Biochemist: The target is a DUF2914 domain-containing protein from Campylobacterales, with this sequence: MKKILLFMLLLSLSLFAQENKPEVDCLILEDENSIICKYILSRETTDKNITFEWIDPEGNVSRTKDVVVLSNHGSAYDFRYINGRQKGIWTFRVIDNNQIYKTEFEIK

The starting design is an 87-residue minibinder: EEEFDFESRNLTPEERIINETLGESADLPEVAEKFRKQLSSASLQSLLSYLYILKAKQKRGMNSEKLKELIKIADEAYRKYLRENKQ

In silico complex, binder last:
Amino acid sequence: MKKILLFMLLLSLSLFAQENKPEVDCLILEDENSIICKYILSRETTDKNITFEWIDPEGNVSRTKDVVVLSNHGSAYDFRYINGRQKGIWTFRVIDNNQIYKTEFEIK
Amino acid sequence: EEEFDFESRNLTPEERIINETLGESADLPEVAEKFRKQLSSASLQSLLSYLYILKAKQKRGMNSEKLKELIKIADEAYRKYLRENKQ
């Protein structure tokens, strides 16, 4: 019993290392005709600059937003209204130093 | 039965606050007022985070009156922020 608990604690440390990768996702808010997109990242000890890009269904960058993630903060968000936007599959892209993360969402 | 979640990640401050607020056993008006005070000085990034988290829970099927009231509060705080910072 106690050795099994210790073993499971050691496994959880390994899982924490696996959980360090960033999250990018978007949520369509139909009632508000809007989209909120998130970027969840590991906290750092200094401020960092990141760039958000909203890419339309034709592949053009529709919006670029520079955001500062404050030291020891683990998230950043961007927001757009849906009204008048091209229908189809969009991409929300995050540029964080040498890393690119992205997710897709659909405007109907 | 299970005490471990091997797949969990560290919660953001806003995620932690929302989880604690939803788990609060106090009367809804008290919970709502406490949440409103927390949001009154929140940054734009925090307001967007609160809205995202609450709306995501609603979209996944949560339908409590507490959740609806927190969404209302977050939306009001966000709209107030926009009015005060757009002129």

Where do they meet?

Structural biologist: Mostly on the target's strands, where L27, L29, I36, Y77 and F79 offer a hydrophobic surface. Target loops add the acidic D31 and E32, along with R43 and H73. Every structure and change in binding here is computed rather than measured.

Biochemist: The first step is L48→Q, in the binder's helix 4. The leucine rests against target Y77 and F79. What happens?

Structural biologist: Predicted binding is sharply reduced, and the variant has no reliable placement on the target. A polar amide is probably a poor substitute for hydrocarbon against those aromatic rings.

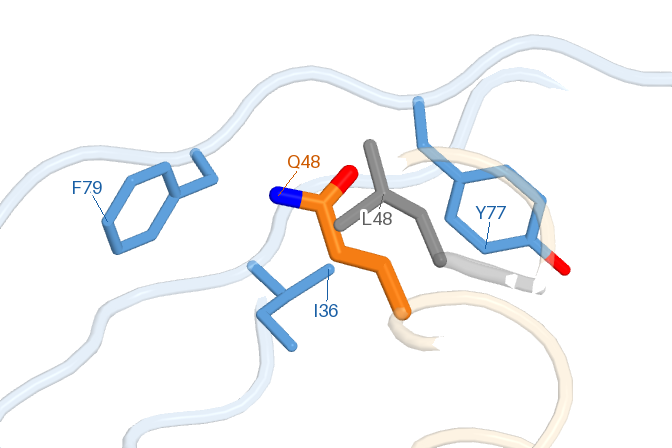
L48→Q, with the old side chain in gray, the new one in orange, and target I36, Y77 and F79 in blue. Only one of the repeated predictions is pictured each time, with dashes for its possible hydrogen bonds; only those that persist from model to model count as bonds in the text.

Biochemist: Back on the starting design, Q45 in the same helix touches target A76 and hydrogen-bonds to the backbone of Y77. What about Q45→W?

Structural biologist: That greatly reduces predicted binding and leaves the bound arrangement uncertain. Glutamine can both donate and accept hydrogen bonds, and a bulky indole probably cannot reproduce its fit to the backbone.

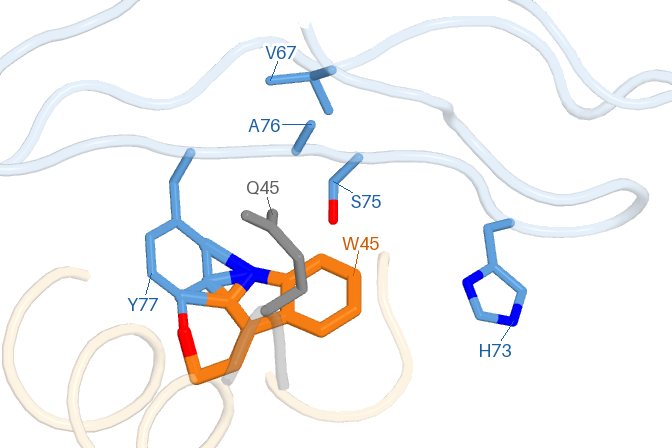
Q45→W beside target V67, S75, A76 and Y77.

Biochemist: Binder S49, also in helix 4, lies against target Y77 and hydrogen-bonds to it. How does S49→I fare?

Structural biologist: Predicted binding is reduced. The new contacts are unclear, but isoleucine has no hydroxyl for that bond, and its branched side chain may crowd the ring.

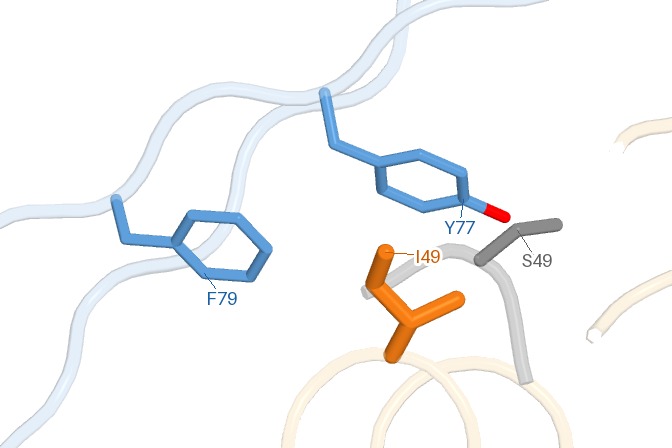
S49→I with target Y77 and F79.

Biochemist: Suppose the leucine against target Y77 and F79 becomes valine, L48→V?

Structural biologist: There is a large reduction in predicted binding, with no dependable complex. Valine is hydrophobic but shorter. Taken with glutamine, this suggests the position needs both reach and nonpolar character.

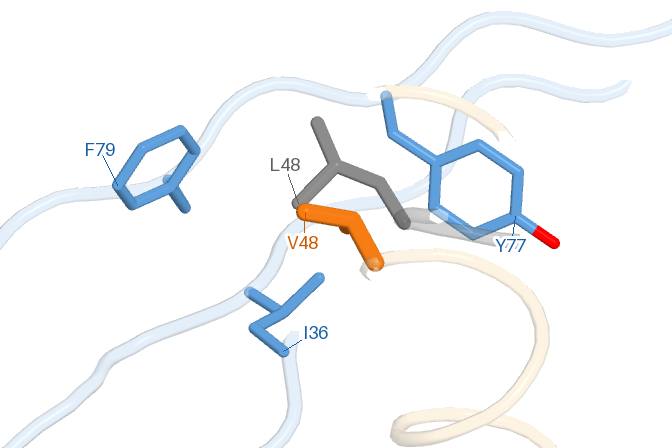
L48→V near target I36, Y77 and F79.

Biochemist: E14, in the binder's helix 2, only grazes target H73 and S75. What does E14→L do?

Structural biologist: It strongly reduces predicted binding, and the binder's position becomes uncertain. Such faint contacts don't explain so large an effect.

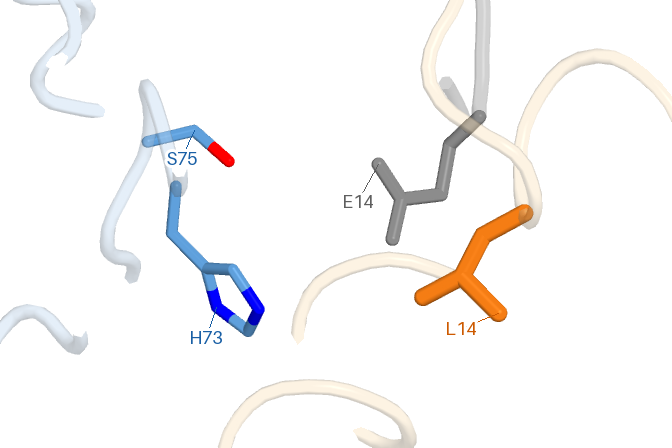
E14→L with target H73 and S75.

Biochemist: E7→D shortens an acidic side chain in binder helix 1 that has no consistent contact with the target. And the result?

Structural biologist: Reduced predicted binding. Aspartate finds no steady partner either, while binder L11 loses its backbone hydrogen bond to target R43. The edit may act indirectly, by disturbing the loop after that helix.

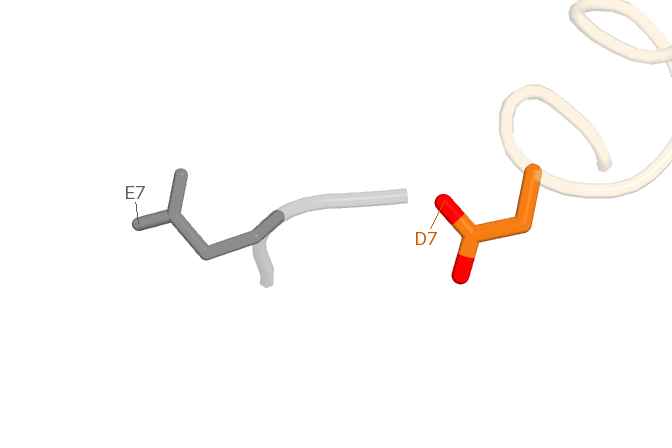
E7→D, with the old binder laid onto the new pose and no target residue close enough to draw.

Biochemist: Y52, in binder helix 4, sits among target C26, L27, I36, K38 and Y77. What follows from Y52→V?

Structural biologist: Predicted binding is greatly reduced, and no trustworthy pose emerges. Valine is probably too small to span the surface that the tyrosine ring covers.

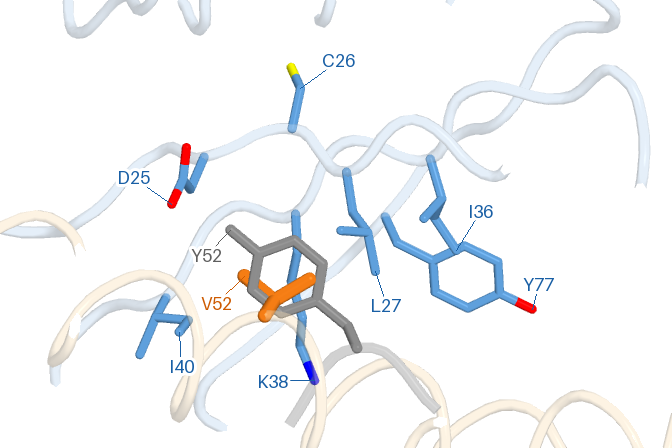
Y52→V amid target C26, L27, I36, K38 and Y77.

Biochemist: This step is S49→L, again replacing the serine that hydrogen-bonds to target Y77.

Structural biologist: Here predicted binding is severely reduced, with the contacts unresolved. Leucine and isoleucine branch differently, yet both add bulk and remove the hydroxyl, so a small polar residue seems to suit this spot.

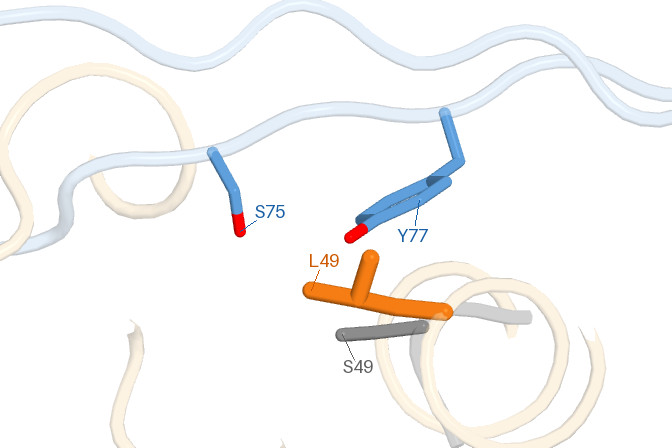
S49→L laid onto the earlier design's pose, with target S75 and Y77.

Biochemist: What if Y52→R puts a long, charged side chain where the ring meets target L27, I36 and K38?

Structural biologist: Predicted binding is much reduced, without a clear docking geometry. Arginine has length, but its charge would probably be unwelcome beside those hydrophobic residues and the target's lysine.

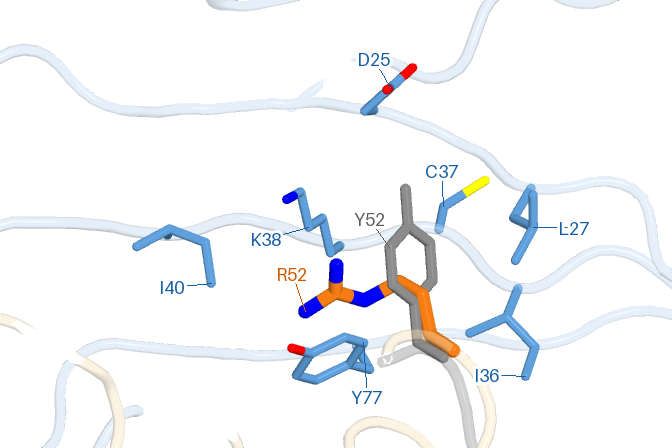
Y52→R laid onto the earlier design's pose, with target D25, L27, I36, K38 and Y77.

Biochemist: Y52→S keeps a hydroxyl at that same patch. How does it compare with the starting design?

Structural biologist: The reduction in predicted binding is large, and the pose is unreliable. Serine's hydroxyl sits close to the backbone and presumably cannot replace the ring's broad packing.

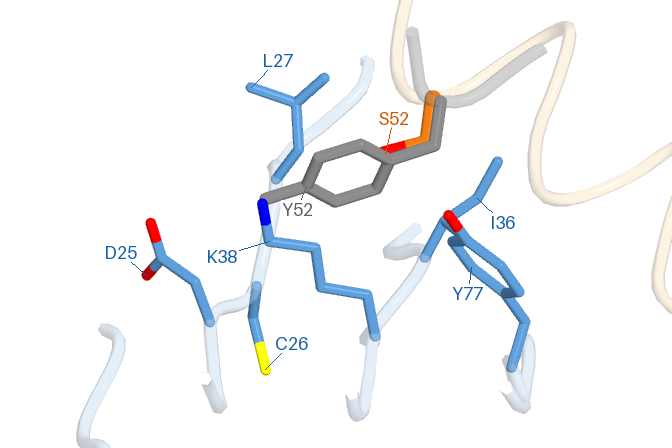
Y52→S laid onto the earlier design's pose, with target C26, L27, I36, K38 and Y77.

Biochemist: And Y52→G, which takes the side chain off that patch altogether?

Structural biologist: Predicted binding is heavily reduced, again with no convincing complex. Glycine may loosen the helix too, but the simplest reading of these replacements is that each lacks the aromatic ring.

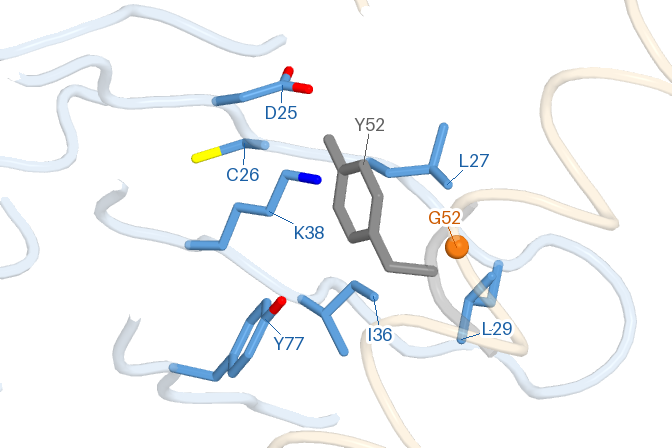
Y52→G with target C26, L27, I36, K38 and Y77.

Biochemist: N10, in binder helix 1, has no regular partner on the target. What comes of N10→V?

Structural biologist: Predicted binding is essentially unchanged. Valine just brushes target R43, apparently too lightly to matter, and the edit is not kept.

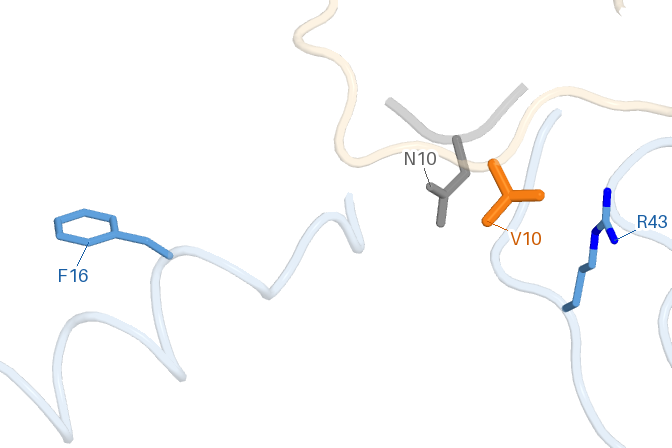
N10→V with target F16 and R43.

Biochemist: Q45→F puts phenylalanine where glutamine meets target A76 and the Y77 backbone. What is the effect?

Structural biologist: Sharply reduced predicted binding, with no well-defined placement. Neither aromatic replacement stands in for glutamine, which points to the lost hydrogen bond, excess bulk, or both.

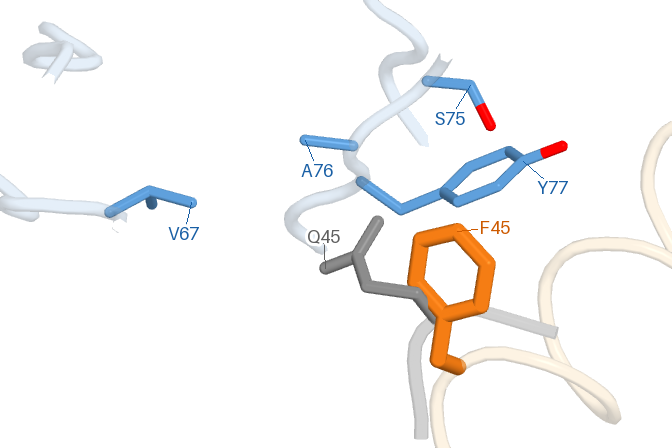
Q45→F beside target V67, S75, A76 and Y77.

Biochemist: T12, in a binder loop, lightly touches target I40, R43, G74 and S75. How about T12→I?

Structural biologist: Predicted binding is reduced. The binder shifts, and isoleucine holds no lasting contact with the target. Threonine's hydroxyl might help cap the start of helix 2, though the contacts don't establish that.

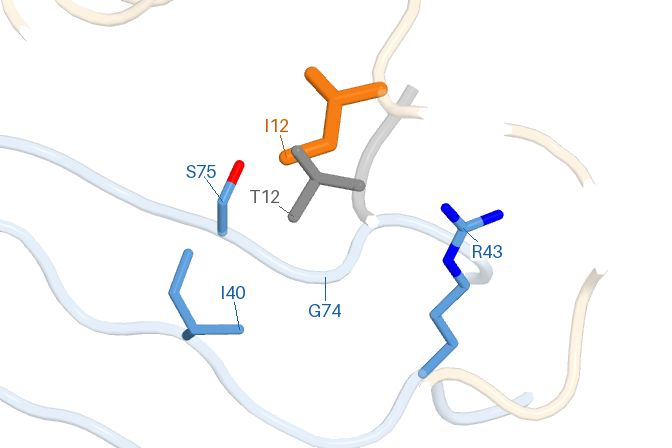
T12→I with target I40, R43, G74 and S75.

Biochemist: S8→I changes a serine in binder helix 1 that makes no stable target contact. Where does that lead?

Structural biologist: To roughly unchanged predicted binding. Isoleucine doesn't engage the target steadily either, although binder L48 gains a contact with target I36. The starting sequence remains the best design so far.

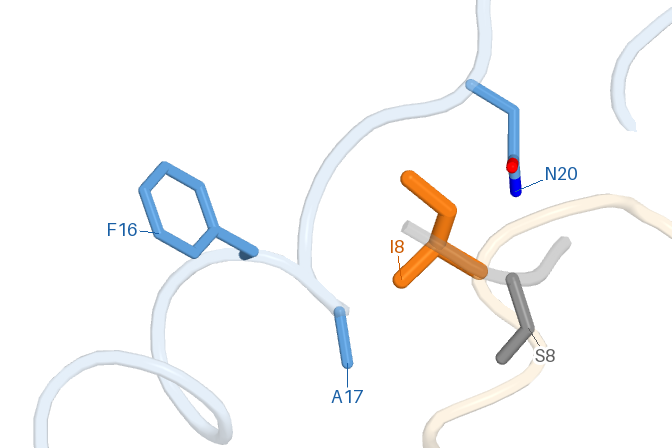
S8→I, with the old binder laid onto the new pose and target F16, A17 and N20 drawn.

Biochemist: K55, in binder helix 4, leans on target L29 and forms a salt bridge with E32. What does K55→R give?

Structural biologist: Greatly improved predicted binding. Arginine keeps both contacts and adds a salt bridge to target D31, while binder R9 comes to rest on target I40. The broad guanidinium group probably serves the neighboring carboxylates better than lysine's single amine. This becomes the best design so far.

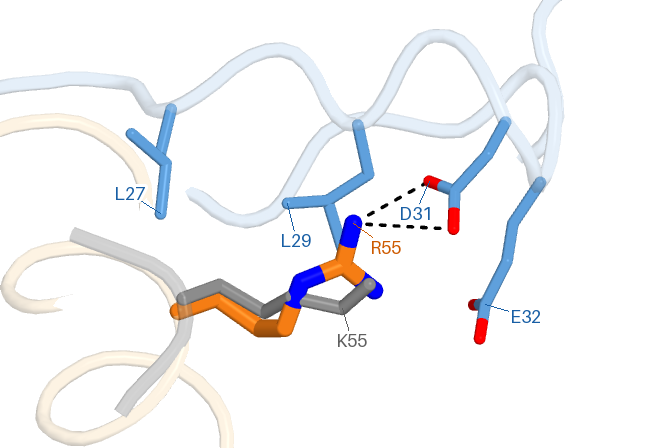
K55→R with target L27, L29, D31 and E32.

Biochemist: With R55 in place, the edit is L51→K. That leucine, in helix 4, only skims target I36.

Structural biologist: Predicted binding is improved. Lysine forms a salt bridge with target E32 and lies against F79, so it seems to suit a border between acidic and hydrophobic surfaces. As the pose shifts, binder L48 gains target I36, binder R9 loses target E23 and I40, and binder K59 leaves target L27. The edit is carried forward.

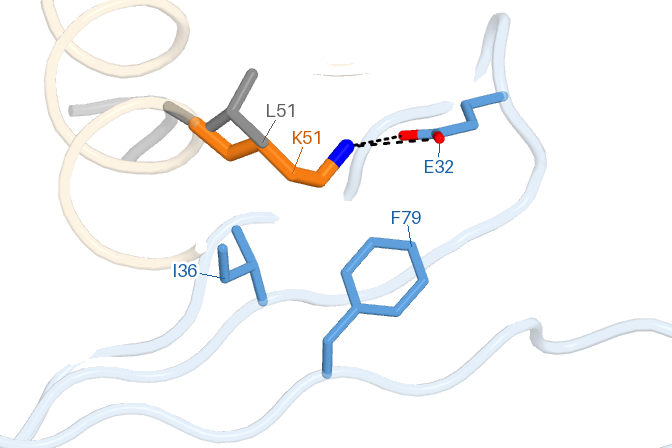
L51→K with target E32, I36 and F79.

Biochemist: On that background, Y78→F removes a hydroxyl in binder helix 5, where the tyrosine contacts target F79. What happens?

Structural biologist: This improves predicted binding, giving a new best design so far. Phenylalanine still meets target F79, the binder repositions, and its K59 regains target L27. A less polar ring may settle more easily here, although its partner is the same and the cause is uncertain.

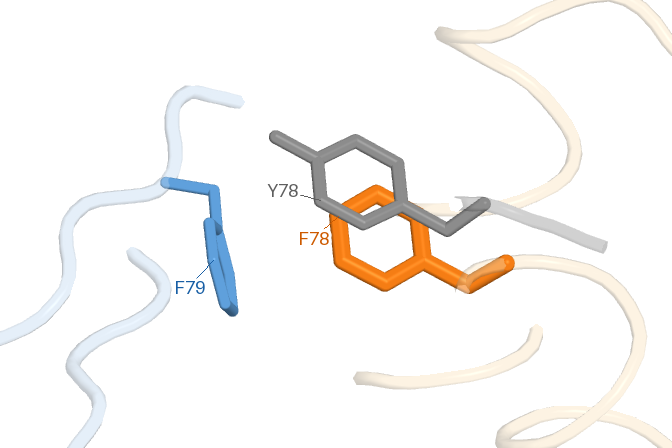
Y78→F beside target F79.

Biochemist: Binder K51 now pairs with target E32 and touches I36 and F79. What about K51→D?

Structural biologist: Predicted binding is strongly reduced, so lysine stays. In a shifted pose, aspartate touches and hydrogen-bonds to target Y77. Binder S49 loses its own bond to that tyrosine, and binder K59 loses target L27. A short acid is probably repelled by target E32 and lacks the nonpolar surface of lysine or leucine.

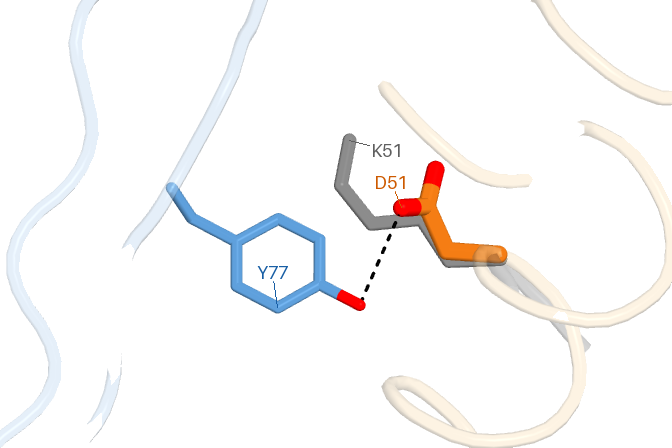
K51→D, with the old binder laid onto the new pose and target Y77 drawn.

Biochemist: Which design comes out best overall?

Structural biologist: The one carrying K55→R, L51→K and Y78→F, whose predicted binding is greatly improved over the start and whose interface is confidently modelled: EEEFDFESRNLTPEERIINETLGESADLPEVAEKFRKQLSSASLQSLLSYKYILRAKQKRGMNSEKLKELIKIADEAFRKYLRENKQ

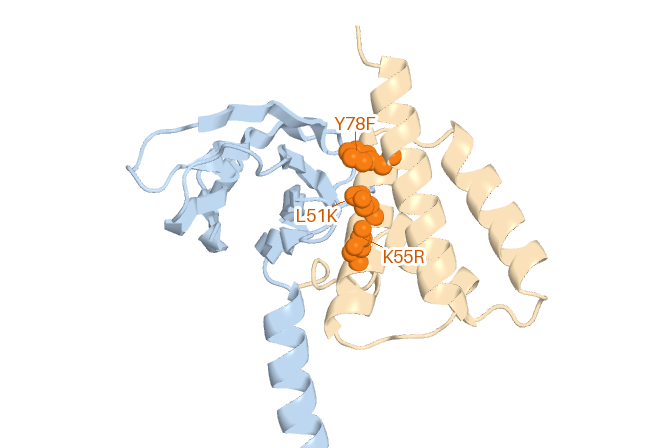
The whole final complex, with the target in pale blue, the binder in pale orange, and side chains that differ from the start as orange spheres.

Biochemist: So what does this target want from a binder?

Structural biologist: The predictions favor an interface carried by binder helix 4. Its core is a leucine at 48 against target I36, Y77 and F79, and a tyrosine at 52 spanning target L27, I36, K38 and Y77. Glutamine at 45 hydrogen-bonds to the backbone of target Y77, and a small serine at 49 bonds to the same residue.

Beside that core, they favor long, positive side chains that both pack and pair: lysine at 51 for target E32, and arginine at 55 for target D31 and E32. In helix 5, phenylalanine at 78 is preferred to tyrosine against target F79.

They disfavor aromatic rings at binder position 45, bulky hydrophobic residues at 49, a shorter or polar residue at 48, loss of the ring at 52, and an acid at 51. Binder E7, T12 and E14 also deserve care, since editing them reduces predicted binding even though they make little or no contact with the target.